Nanobody designs against a DUF5615 domain-containing protein

The nanobody covered a largely helical patch on a DUF5615 domain-containing protein from the Terrabacteria group. The patch had a nonpolar centre and a rim of polar and charged side chains.

Target sequence: MKLLLDEMWPPDIAVQLRRHGHDVDAVAARADFRTQPDPVVWAVAQHEARVIVTENVPDFRQMALEYQSQGRVHAGLIFTNNRRHPRHDRRTAGRLVTALLALLASTAVMTGREHWLD

Starting nanobody: QVQLQESGGGLVQPGGSLTLSCAASGYTENIFMMGWFRQAPGKENEGVAAIILIVGYTTYADSVKGRFTISRDNAKDTVYLRMNSLKPEDTAIYYCASATRFTTTASDYDYWGQGTQVTVSS

Predicted structure:
């Protein structure tokens, strides 16, 4: 499973996950990319077969529905909740890394699916 | 490998219209995006328009916004540039290019056509 972190997440999360041997990229770490609209992020994720990690449920769910309406299967979506994983809490980055490592170590299949990160 | 062939260039008067086409052939399934670039004599290569194929997302240079439209034929590996309200400053060789990943930089495009001349003059 390969991940793409939404621009709202600090790129250090991707760095930590890569140090554990996982293929993780971050929109915020790519200067050519971090100002791009959600349709560009979506297209890159599908092309690279990356599961998007995002807090933006309405926009990405809508893009997934449109993709599926064309007979296509998307790479997957991992949704986070700001109430459980508040972005401005210093401990959130560490908790997110721990939760994503657990998911990455699992046998979960994300292709065509939504998963809520606890 | 990918081969790109432009067509539709020519001579047109100011205020006129042209449509360029770019046919891609070869191993086209890895193409992520296609773009149009132009080069006038004595000038650097300038990005004109680009399209991300799987979502139809388009971008334009400020100098052509509202006048030019990039589009694709979903059934074919063909991209078009519809150019309206042409000006003498649009005179250039127009190149089609393709990339296997997202980019905003001409040097990151992997394959290039040979170009087609557009001349806008009285």
């Amino acid at each position: 499973m390969k991940l793409l972190l939404d621009e709202m997440w600090p790129p250090d999360i991707a760095v930590q996950l890569r140090r554990h041997g996982h293929d993780v990229d971050a929109v915020a770490a790519r200067a050519d990319f971090r100002t791009q609209p959600d349709p560009v992020v979506w297209a890159v994720a599908q092309h690279e077969a990356r599961v998007i990690v995002t807090e933006n449920v309405p926009d990405f769910r809508q893009m997934a529905l449109e993709y599926q309406s064309q007979g296509r299967v998307h790479a997957g979506l991992i949704f986070t909740n700001n109430r459980r994983h508040p972005r401005h809490d210093r401990r959130t980055a560490g908790r997110l890394v721990t939760a994503l490592l657990a998911l990455l170590a699992s046998t979960a299949v994300m292709t065509g699916r939504e998963h809520w990160l606890d | 490998q990918v081969q790109l062939q432009e067509s539709g260039g020519g001579l047109v008067q100011p205020g006129g219209s042209l449509t360029l086409s770019c046919a891609a052939s070869g191993y086209t399934e890895n193409i992520f995006m296609m773009g149009w670039f132009r080069q006038a004599p004595g000038k650097e290569n300038e990005g004109v328009a680009a399209i991300i194929l799987i979502v139809g997302y388009t971008t334009y240079a400020d100098s052509v916004k509202g006048r030019f439209t990039i589009s694709r034929d979903n059934a074919k590996d063909t991209v078009y540039l519809r150019m309206n309200s042409l000006k003498p400053e649009d005179t250039a060789i127009y190149y089609c290019a393709s990339a296997t990943r997202f980019t905003t930089t001409a040097s990151d495009y992997d394959y290039w056509g040979q170009g087609t001349q557009v001349t806008v003059s009285s």

Residues are numbered sequentially along each chain, not by an antibody scheme. All structures and changes in binding described here were predicted by computation, and none was measured.

The target's Val40, Ala43 and Val44 formed the centre, with Phe33, Gln36 and Pro37 toward one end and Gln46, His47 and Arg72 toward the other. The binder met this surface with Phe32 in CDR1, Ile52, Ile54, Val55 and Tyr57 in CDR2, and Thr100 and Phe102 in CDR3. Each design was made from the parent sequence, meaning the best so far, and its replacements were carried forward only if it displaced that parent. All replacements were in the binder.

Design 1. Relative to the parent sequence, Phe32 to Ser, Ile54 to Phe and Val55 to Met were predicted to bind far worse. Phe32 had rested on the target's Ala43, Val44 and His47, Ile54 on Ala43 and Gln46, and Val55 on Ala43. The variant could not be placed reliably on the target. Serine removed a broad nonpolar face while the other replacements added bulk, and either could have spoiled the fit.

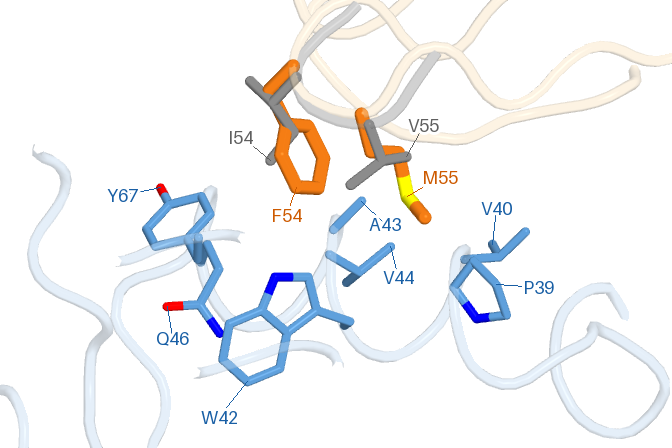
Ile54 to Phe and Val55 to Met, laid onto the parent's pose near target Ala43 and Gln46, with old side chains gray, new ones orange and target residues blue. These views use one predicted model apiece and draw its polar contacts as dashes; the text goes by what most predictions agree on, which may be fewer bonds.

Design 2. Tyr57 to Leu, Thr100 to Phe and Phe102 to Trp brought a predicted impairment. Leu57 only grazed the target's Pro37 and Val40, where tyrosine had packed. Trp102 kept Gln36 and Val40 but lost Phe33 and Val44, suggesting that the larger ring fitted less well. Phe100 preserved the backbone hydrogen bond to the target's His47.

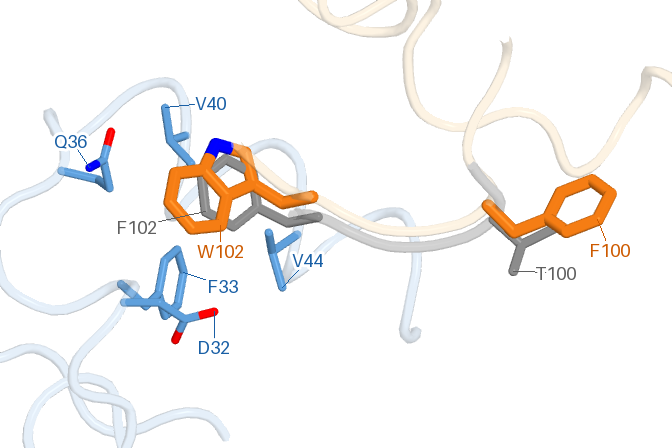
Phe102 to Trp and Thr100 to Phe, with target Phe33, Gln36, Val40 and Val44.

Design 3. With Val55 to Arg, Tyr57 to Gly and Thr100 to Asn, modelled binding was far weaker than in the parent sequence. No dependable binding position emerged. Glycine left no side chain to cover the target's Pro37 and Val40, and arginine put a charge where valine had met Ala43. Both were plausible costs, though neither was separated from the change at 100.

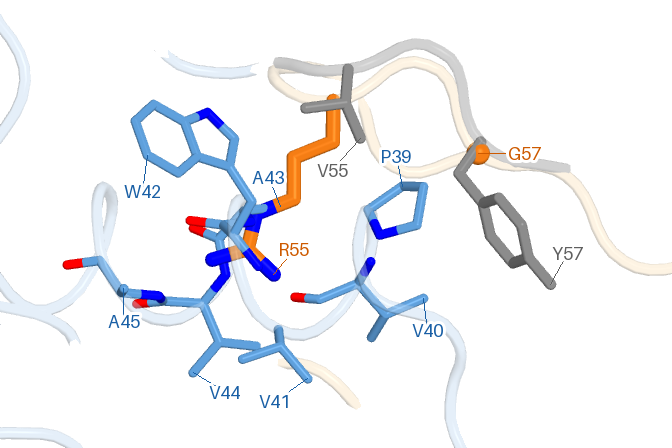
Val55 to Arg and Tyr57 to Gly, overlaid on the parent's pose beside target Pro39, Val40 and Ala43.

Design 4. Phe32 to Tyr, Val55 to Lys and Tyr57 to Trp were expected to bind far worse than the parent sequence. The variant's placement was uncertain, so its contacts could not be read. Each replacement enlarged a side chain that already packed against the target, and those at 32 and 55 also brought polar groups toward its Ala43.

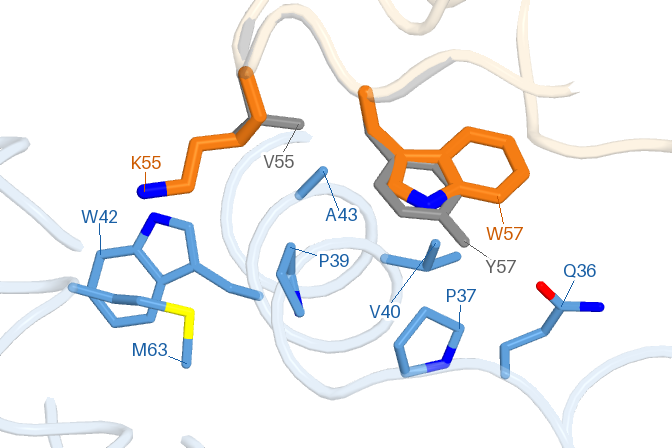
Tyr57 to Trp and Val55 to Lys, overlaid on the parent's pose near target Pro37, Val40 and Ala43.

Design 5. Phe32 to Tyr, Ile54 to Pro and Tyr57 to Asn produced a large predicted impairment. Again there was no credible complex. Ile54 had made a backbone hydrogen bond to the target's Arg72, and proline may have reshaped that stretch of loop. Asparagine offered little to cover Pro37 and Val40, while Tyr32 added a hydroxyl near the nonpolar centre.

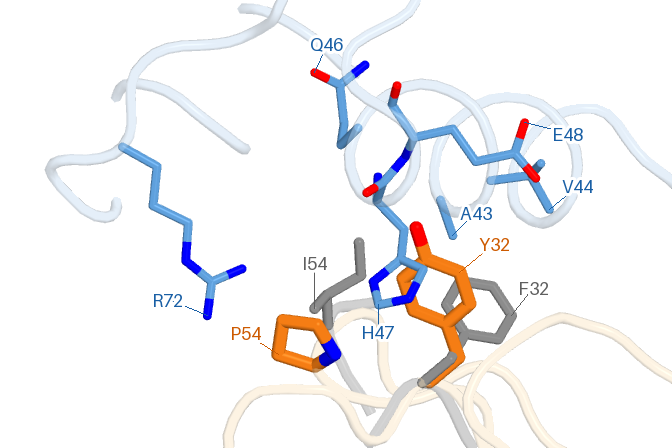
Phe32 to Tyr and Ile54 to Pro, set on the parent's pose with target Ala43, Val44, His47 and Arg72.

Design 6. In the variant with Phe32 to Asn, Val55 to Phe and Tyr57 to Thr, computed binding was far weaker than in the parent sequence. It found no well-defined position. Two aromatic rings that had covered the target's helix gave way to small polar groups, and a new ring at 55 evidently did not compensate.

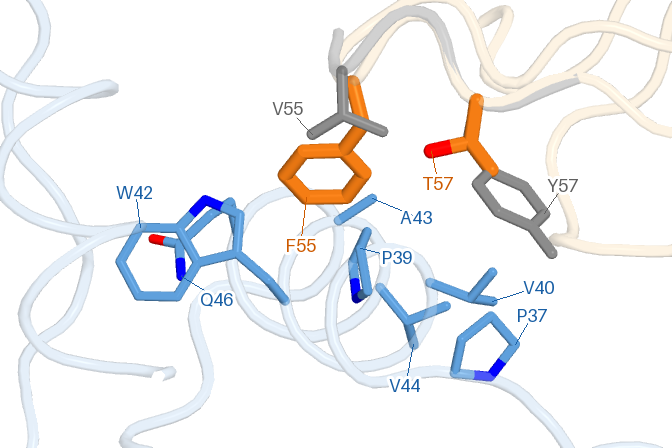
Val55 to Phe and Tyr57 to Thr, set on the parent's pose with target Pro37, Val40 and Ala43.

Design 7. Relative to the parent sequence, Phe102 to Leu was predicted to bind about the same. Leucine kept the target's Gln36, Val40 and Val44 and exchanged Phe33 for Asp32, while the binder's Ile54 gained packing on Arg72. This single replacement suggested that the site could be filled by a nonpolar side chain without a ring.

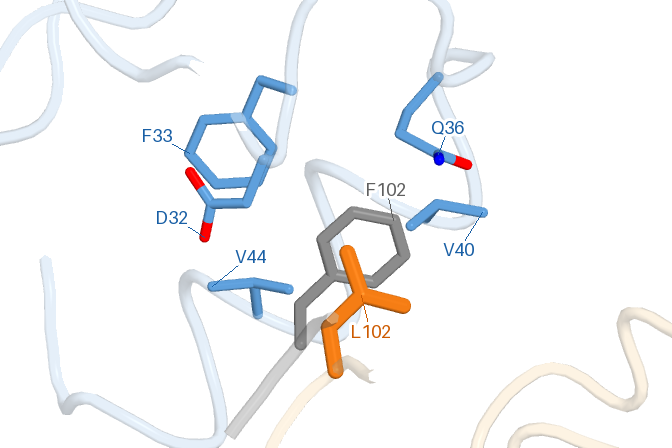
Phe102 to Leu among target Asp32, Phe33, Gln36, Val40 and Val44.

Design 8. Phe102 to Leu, Ser107 to Asn and Asp108 to Ser made little predicted difference. This time Leu102 lay on the target's Phe33, Gln36 and Val40 but missed Val44, and the binder's Ile54 lost its backbone hydrogen bond to Arg72. Positions 107 and 108, further along CDR3, had no lasting contact with the target before or after.

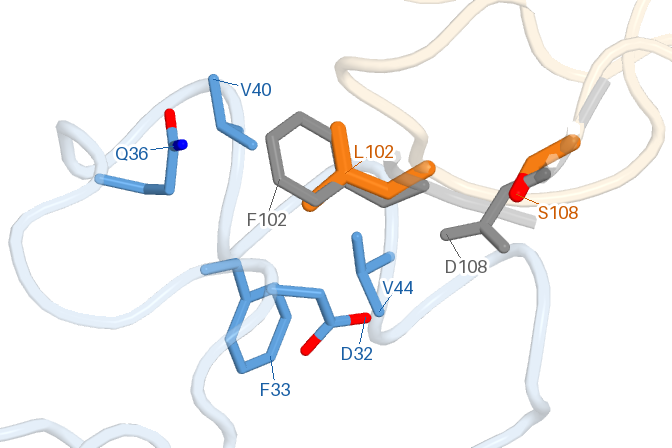
Phe102 to Leu and Asp108 to Ser, with target Asp32, Phe33, Gln36 and Val40.

Design 9. With Ile54 to Met, modelled binding was stronger than in the parent sequence. Methionine retained the packing on the target's Ala43 and Gln46 and extended it to His47 and Tyr67, although the backbone hydrogen bond to Arg72 disappeared. Its longer, unbranched and flexible chain probably followed this edge of the patch better than isoleucine. This design became the parent sequence.

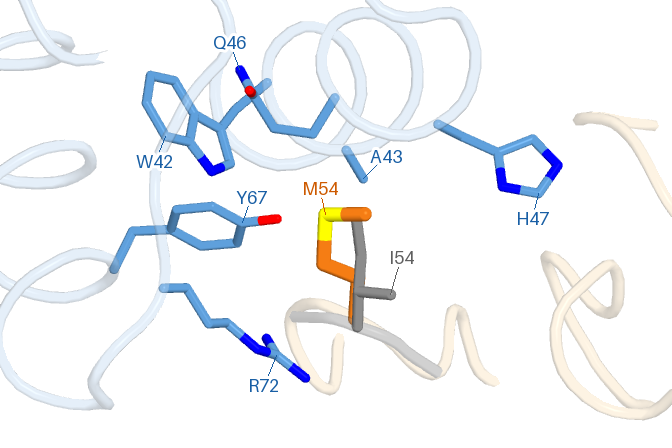
Ile54 to Met beside target Ala43, Gln46, His47, Tyr67 and Arg72.

Design 10. Ile52 to Val, Thr100 to Leu and Thr105 to Arg were predicted to bind better than the parent sequence. The contacts did little to explain why. Val52 only brushed the target's Val40 and Ala43, whereas isoleucine had packed on Val40. Leu100 kept the backbone bond to His47, and position 105 stayed clear of the target. Elsewhere, the binder's Phe102 gained the target's Asp32, and its framework Lys76 came near the similarly charged Arg72. All three replacements were carried forward, with none individually credited.

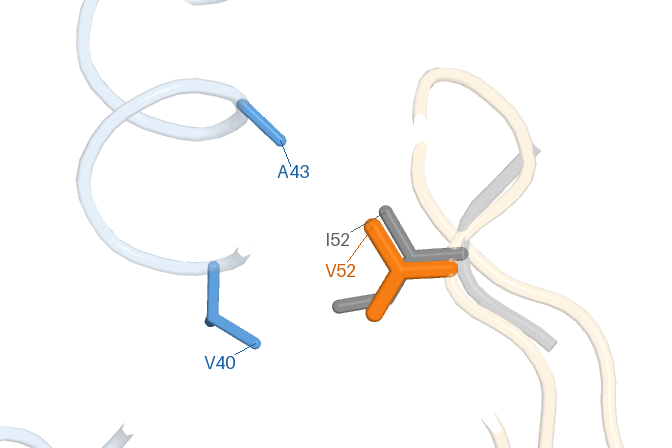
Ile52 to Val next to target Val40 and Ala43.

Design 11. Glu29 to Ser, Asn30 to Ser and Phe102 to Leu left predicted binding about level. In CDR1, Ser29 came into light contact with the target's His47, and Ser30 made a backbone hydrogen bond to it where asparagine had only grazed it. Leu102 reproduced phenylalanine's contacts, and the binder's Lys76 moved away from the target's Arg72. These apparently favorable changes brought no clear gain.

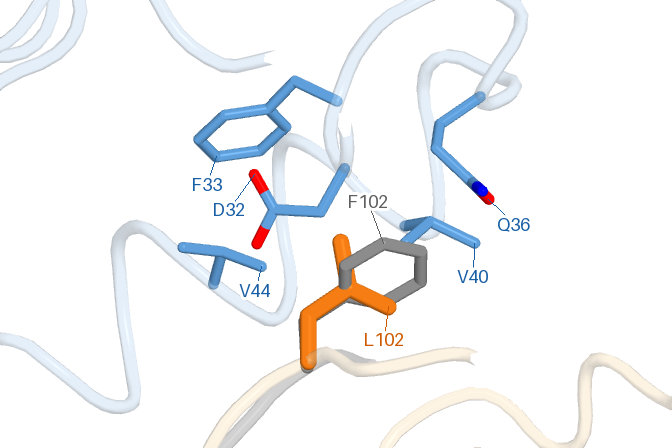
Phe102 to Leu with target Asp32, Phe33, Gln36, Val40 and Val44.

Design 12. In the Phe32 to Tyr variant, computed binding was far weaker than in the parent sequence. One added hydroxyl left the nanobody without a reliable placement. Phenylalanine had sat against the target's Ala43, Val44 and His47, so the likely reason was that a hydroxyl had no room or no hydrogen-bond partner there. This replacement alone could have accounted for designs 4 and 5, leaving their other changes unjudged.

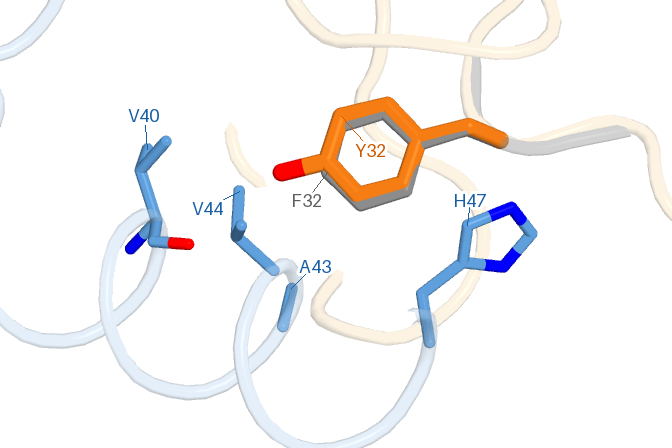
Phe32 to Tyr, overlaid on the parent's pose against target Ala43, Val44 and His47.

Design 13. Relative to the parent sequence, Asn30 to Ser, Met34 to Val and Phe102 to Leu were expected to bind about equally well. Ser30 again bonded to the target's His47, Leu102 gave up only Asp32, and position 34 made no persistent contact. One like-charge pairing replaced another: the binder's Lys76 left the target's Arg72, while its Asp108 approached the target's Asp32.

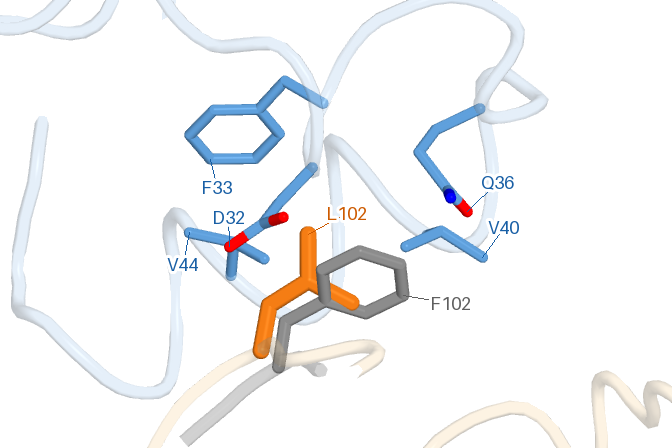
Phe102 to Leu near target Asp32, Phe33, Val40 and Val44.

Design 14. Asn30 to Ser alone gave no clear predicted change. The backbone hydrogen bond to the target's His47 formed, and the binder's Lys76 no longer lay near Arg72. A hydrogen bond at an exposed rim often just replaces one to water, which may be why it counted for so little.

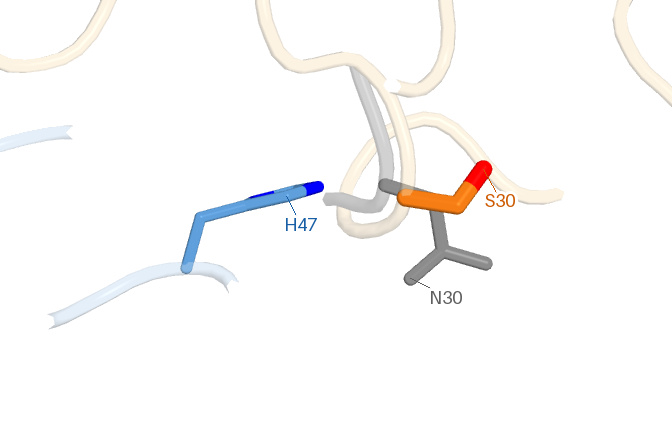
Asn30 to Ser beside target His47.

Design 15. With Asn30 to Ser, Phe102 to Leu and Ser107 to Glu, modelled binding was about as strong as in the parent sequence. Ser30 bonded to the target's His47, Leu102 kept its packing apart from Asp32, and the binder's Lys76 again withdrew from Arg72. Glu107 found no regular partner on the target, consistent with the added charge having little effect.

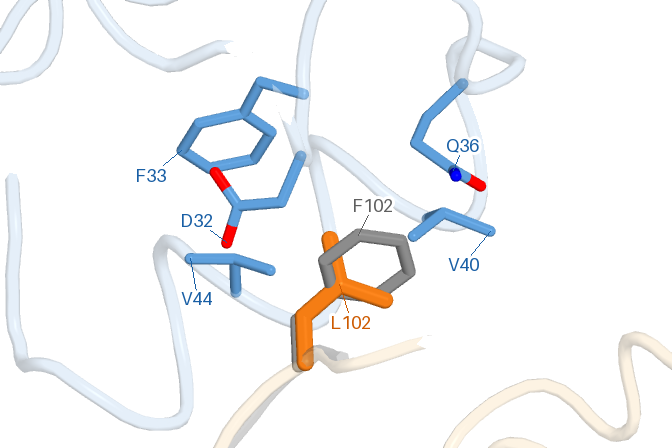
Phe102 to Leu with target Phe33, Gln36, Val40 and Val44.

Design 16. Ile31 to Arg, Tyr57 to Phe and Leu100 to Phe were predicted to bind worse than the parent sequence. The contacts gave no clear reason. Arg31 skimmed the target's His47 as isoleucine had, Phe57 still covered Pro37 and Val40, Phe100 kept the backbone bond to His47, and the binder's Lys76 moved off Arg72. As in design 2, Phe100 came together with the loss of Tyr57, so their effects could not be told apart.

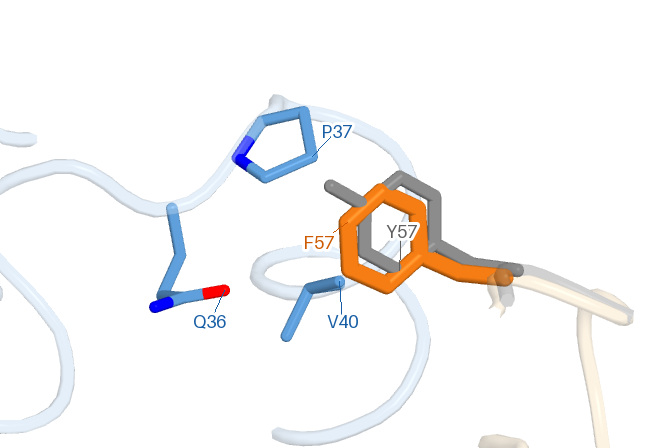
Tyr57 to Phe against target Gln36, Pro37 and Val40.

Design 17. Asn30 to Ser, Phe102 to Leu and Asp108 to Gly brought a predicted improvement. Ser30 bonded to the target's His47, Leu102 packed on Phe33, Gln36, Val40 and Val44, and the binder's Thr104 took over the contact with Asp32. The first two replacements had given no gain in designs 11, 13 and 15, which pointed toward Gly108, although it made no steady contact and was never tried alone. Glycine may have let CDR3 settle differently or eased repulsion from the target's Asp32, but removing that charge with serine had not helped in design 8. This design became the parent sequence.

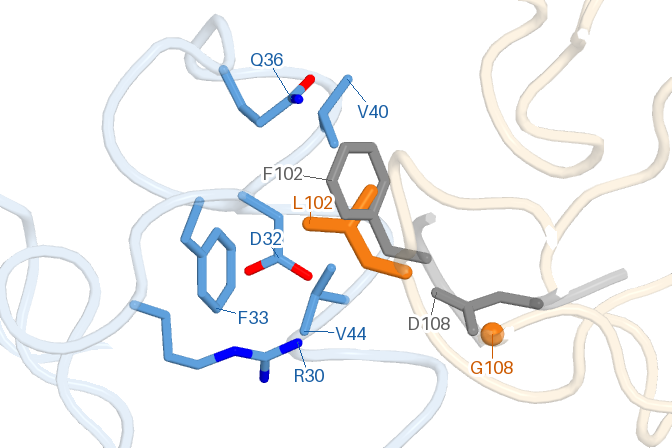
Phe102 to Leu and Asp108 to Gly, with target Arg30, Asp32, Phe33 and Val40.

Design 18. In the variant with Phe32 to Tyr, Tyr57 to Asn and Thr103 to Ser, computed binding was far weaker than in the parent sequence. No trustworthy complex resulted. Given design 12, Tyr32 was a sufficient explanation. Losing the ring over the target's Pro37 and Val40 may have added to it, whereas Thr103 had only brushed Asp32.

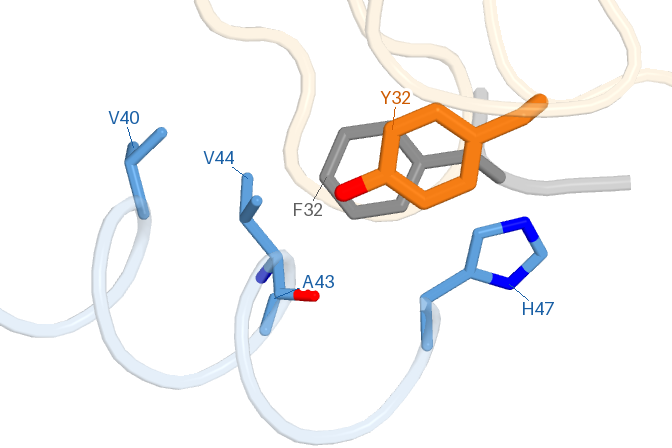
Phe32 to Tyr, set on the parent's pose with target Val40, Ala43, Val44 and His47.

Design 19. Relative to the parent sequence, Ser30 to Asn, Val52 to Ile and Met54 to Glu were predicted to bind far worse. Glu54 formed a hydrogen bond to the target's Tyr67 and a salt bridge with Arg72, but gave up methionine's packing on Ala43 and Gln46. Asn30 lost the backbone bond to His47, Ile52 regained Val40, and Leu102 lost Gln36. Since Asn30 and Ile52 had both served in earlier parents, glutamate was the likeliest cause. Its polar bonds may not have repaid the lost packing and the cost of drawing a charge out of water.

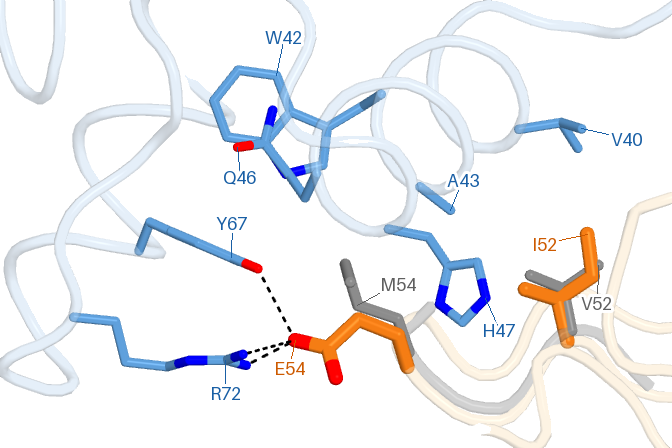
Met54 to Glu and Val52 to Ile, with target Val40, Ala43, Gln46, Tyr67 and Arg72.

Design 17 was the best overall and was predicted to bind far better than the starting nanobody, with moderate confidence in its modelled interface. It carried Asn30 to Ser, Ile52 to Val, Ile54 to Met, Thr100 to Leu, Phe102 to Leu, Thr105 to Arg and Asp108 to Gly. Its Arg101 formed a salt bridge with the target's Glu48 but also lay near the positive Arg30, and its Lys76 remained close to the target's Arg72.

Final nanobody: QVQLQESGGGLVQPGGSLTLSCAASGYTESIFMMGWFRQAPGKENEGVAAIVLMVGYTTYADSVKGRFTISRDNAKDTVYLRMNSLKPEDTAIYYCASALRLTTRASGYDYWGQGTQVTVSS

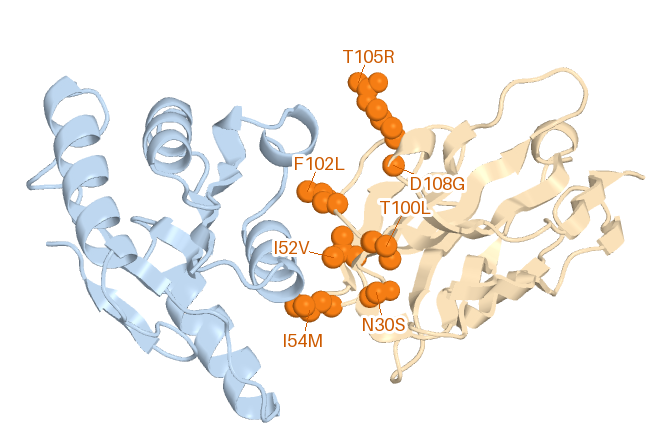
The whole final complex, with the target pale blue, the binder pale orange and side chains that differ from the start as orange spheres.

The predictions favored close nonpolar cover of the target's Val40, Ala43 and Val44. On the binder, that meant phenylalanine at 32, flexible methionine at 54, and leucine or phenylalanine at 102. Val55 and Tyr57 were best left alone, although neither was replaced singly. Positions 30 and 100 held the target's His47 through backbone hydrogen bonds. Serine at 30 was neutral alone, and Leu100, Val52, Arg105 and Gly108 were favored only as parts of combinations. The clearest thing to avoid was tyrosine at 32. On weaker evidence, the predictions also disfavored small polar residues at 32, large rings at 100, tryptophan at 102, and trading the packing at 54 for a salt bridge.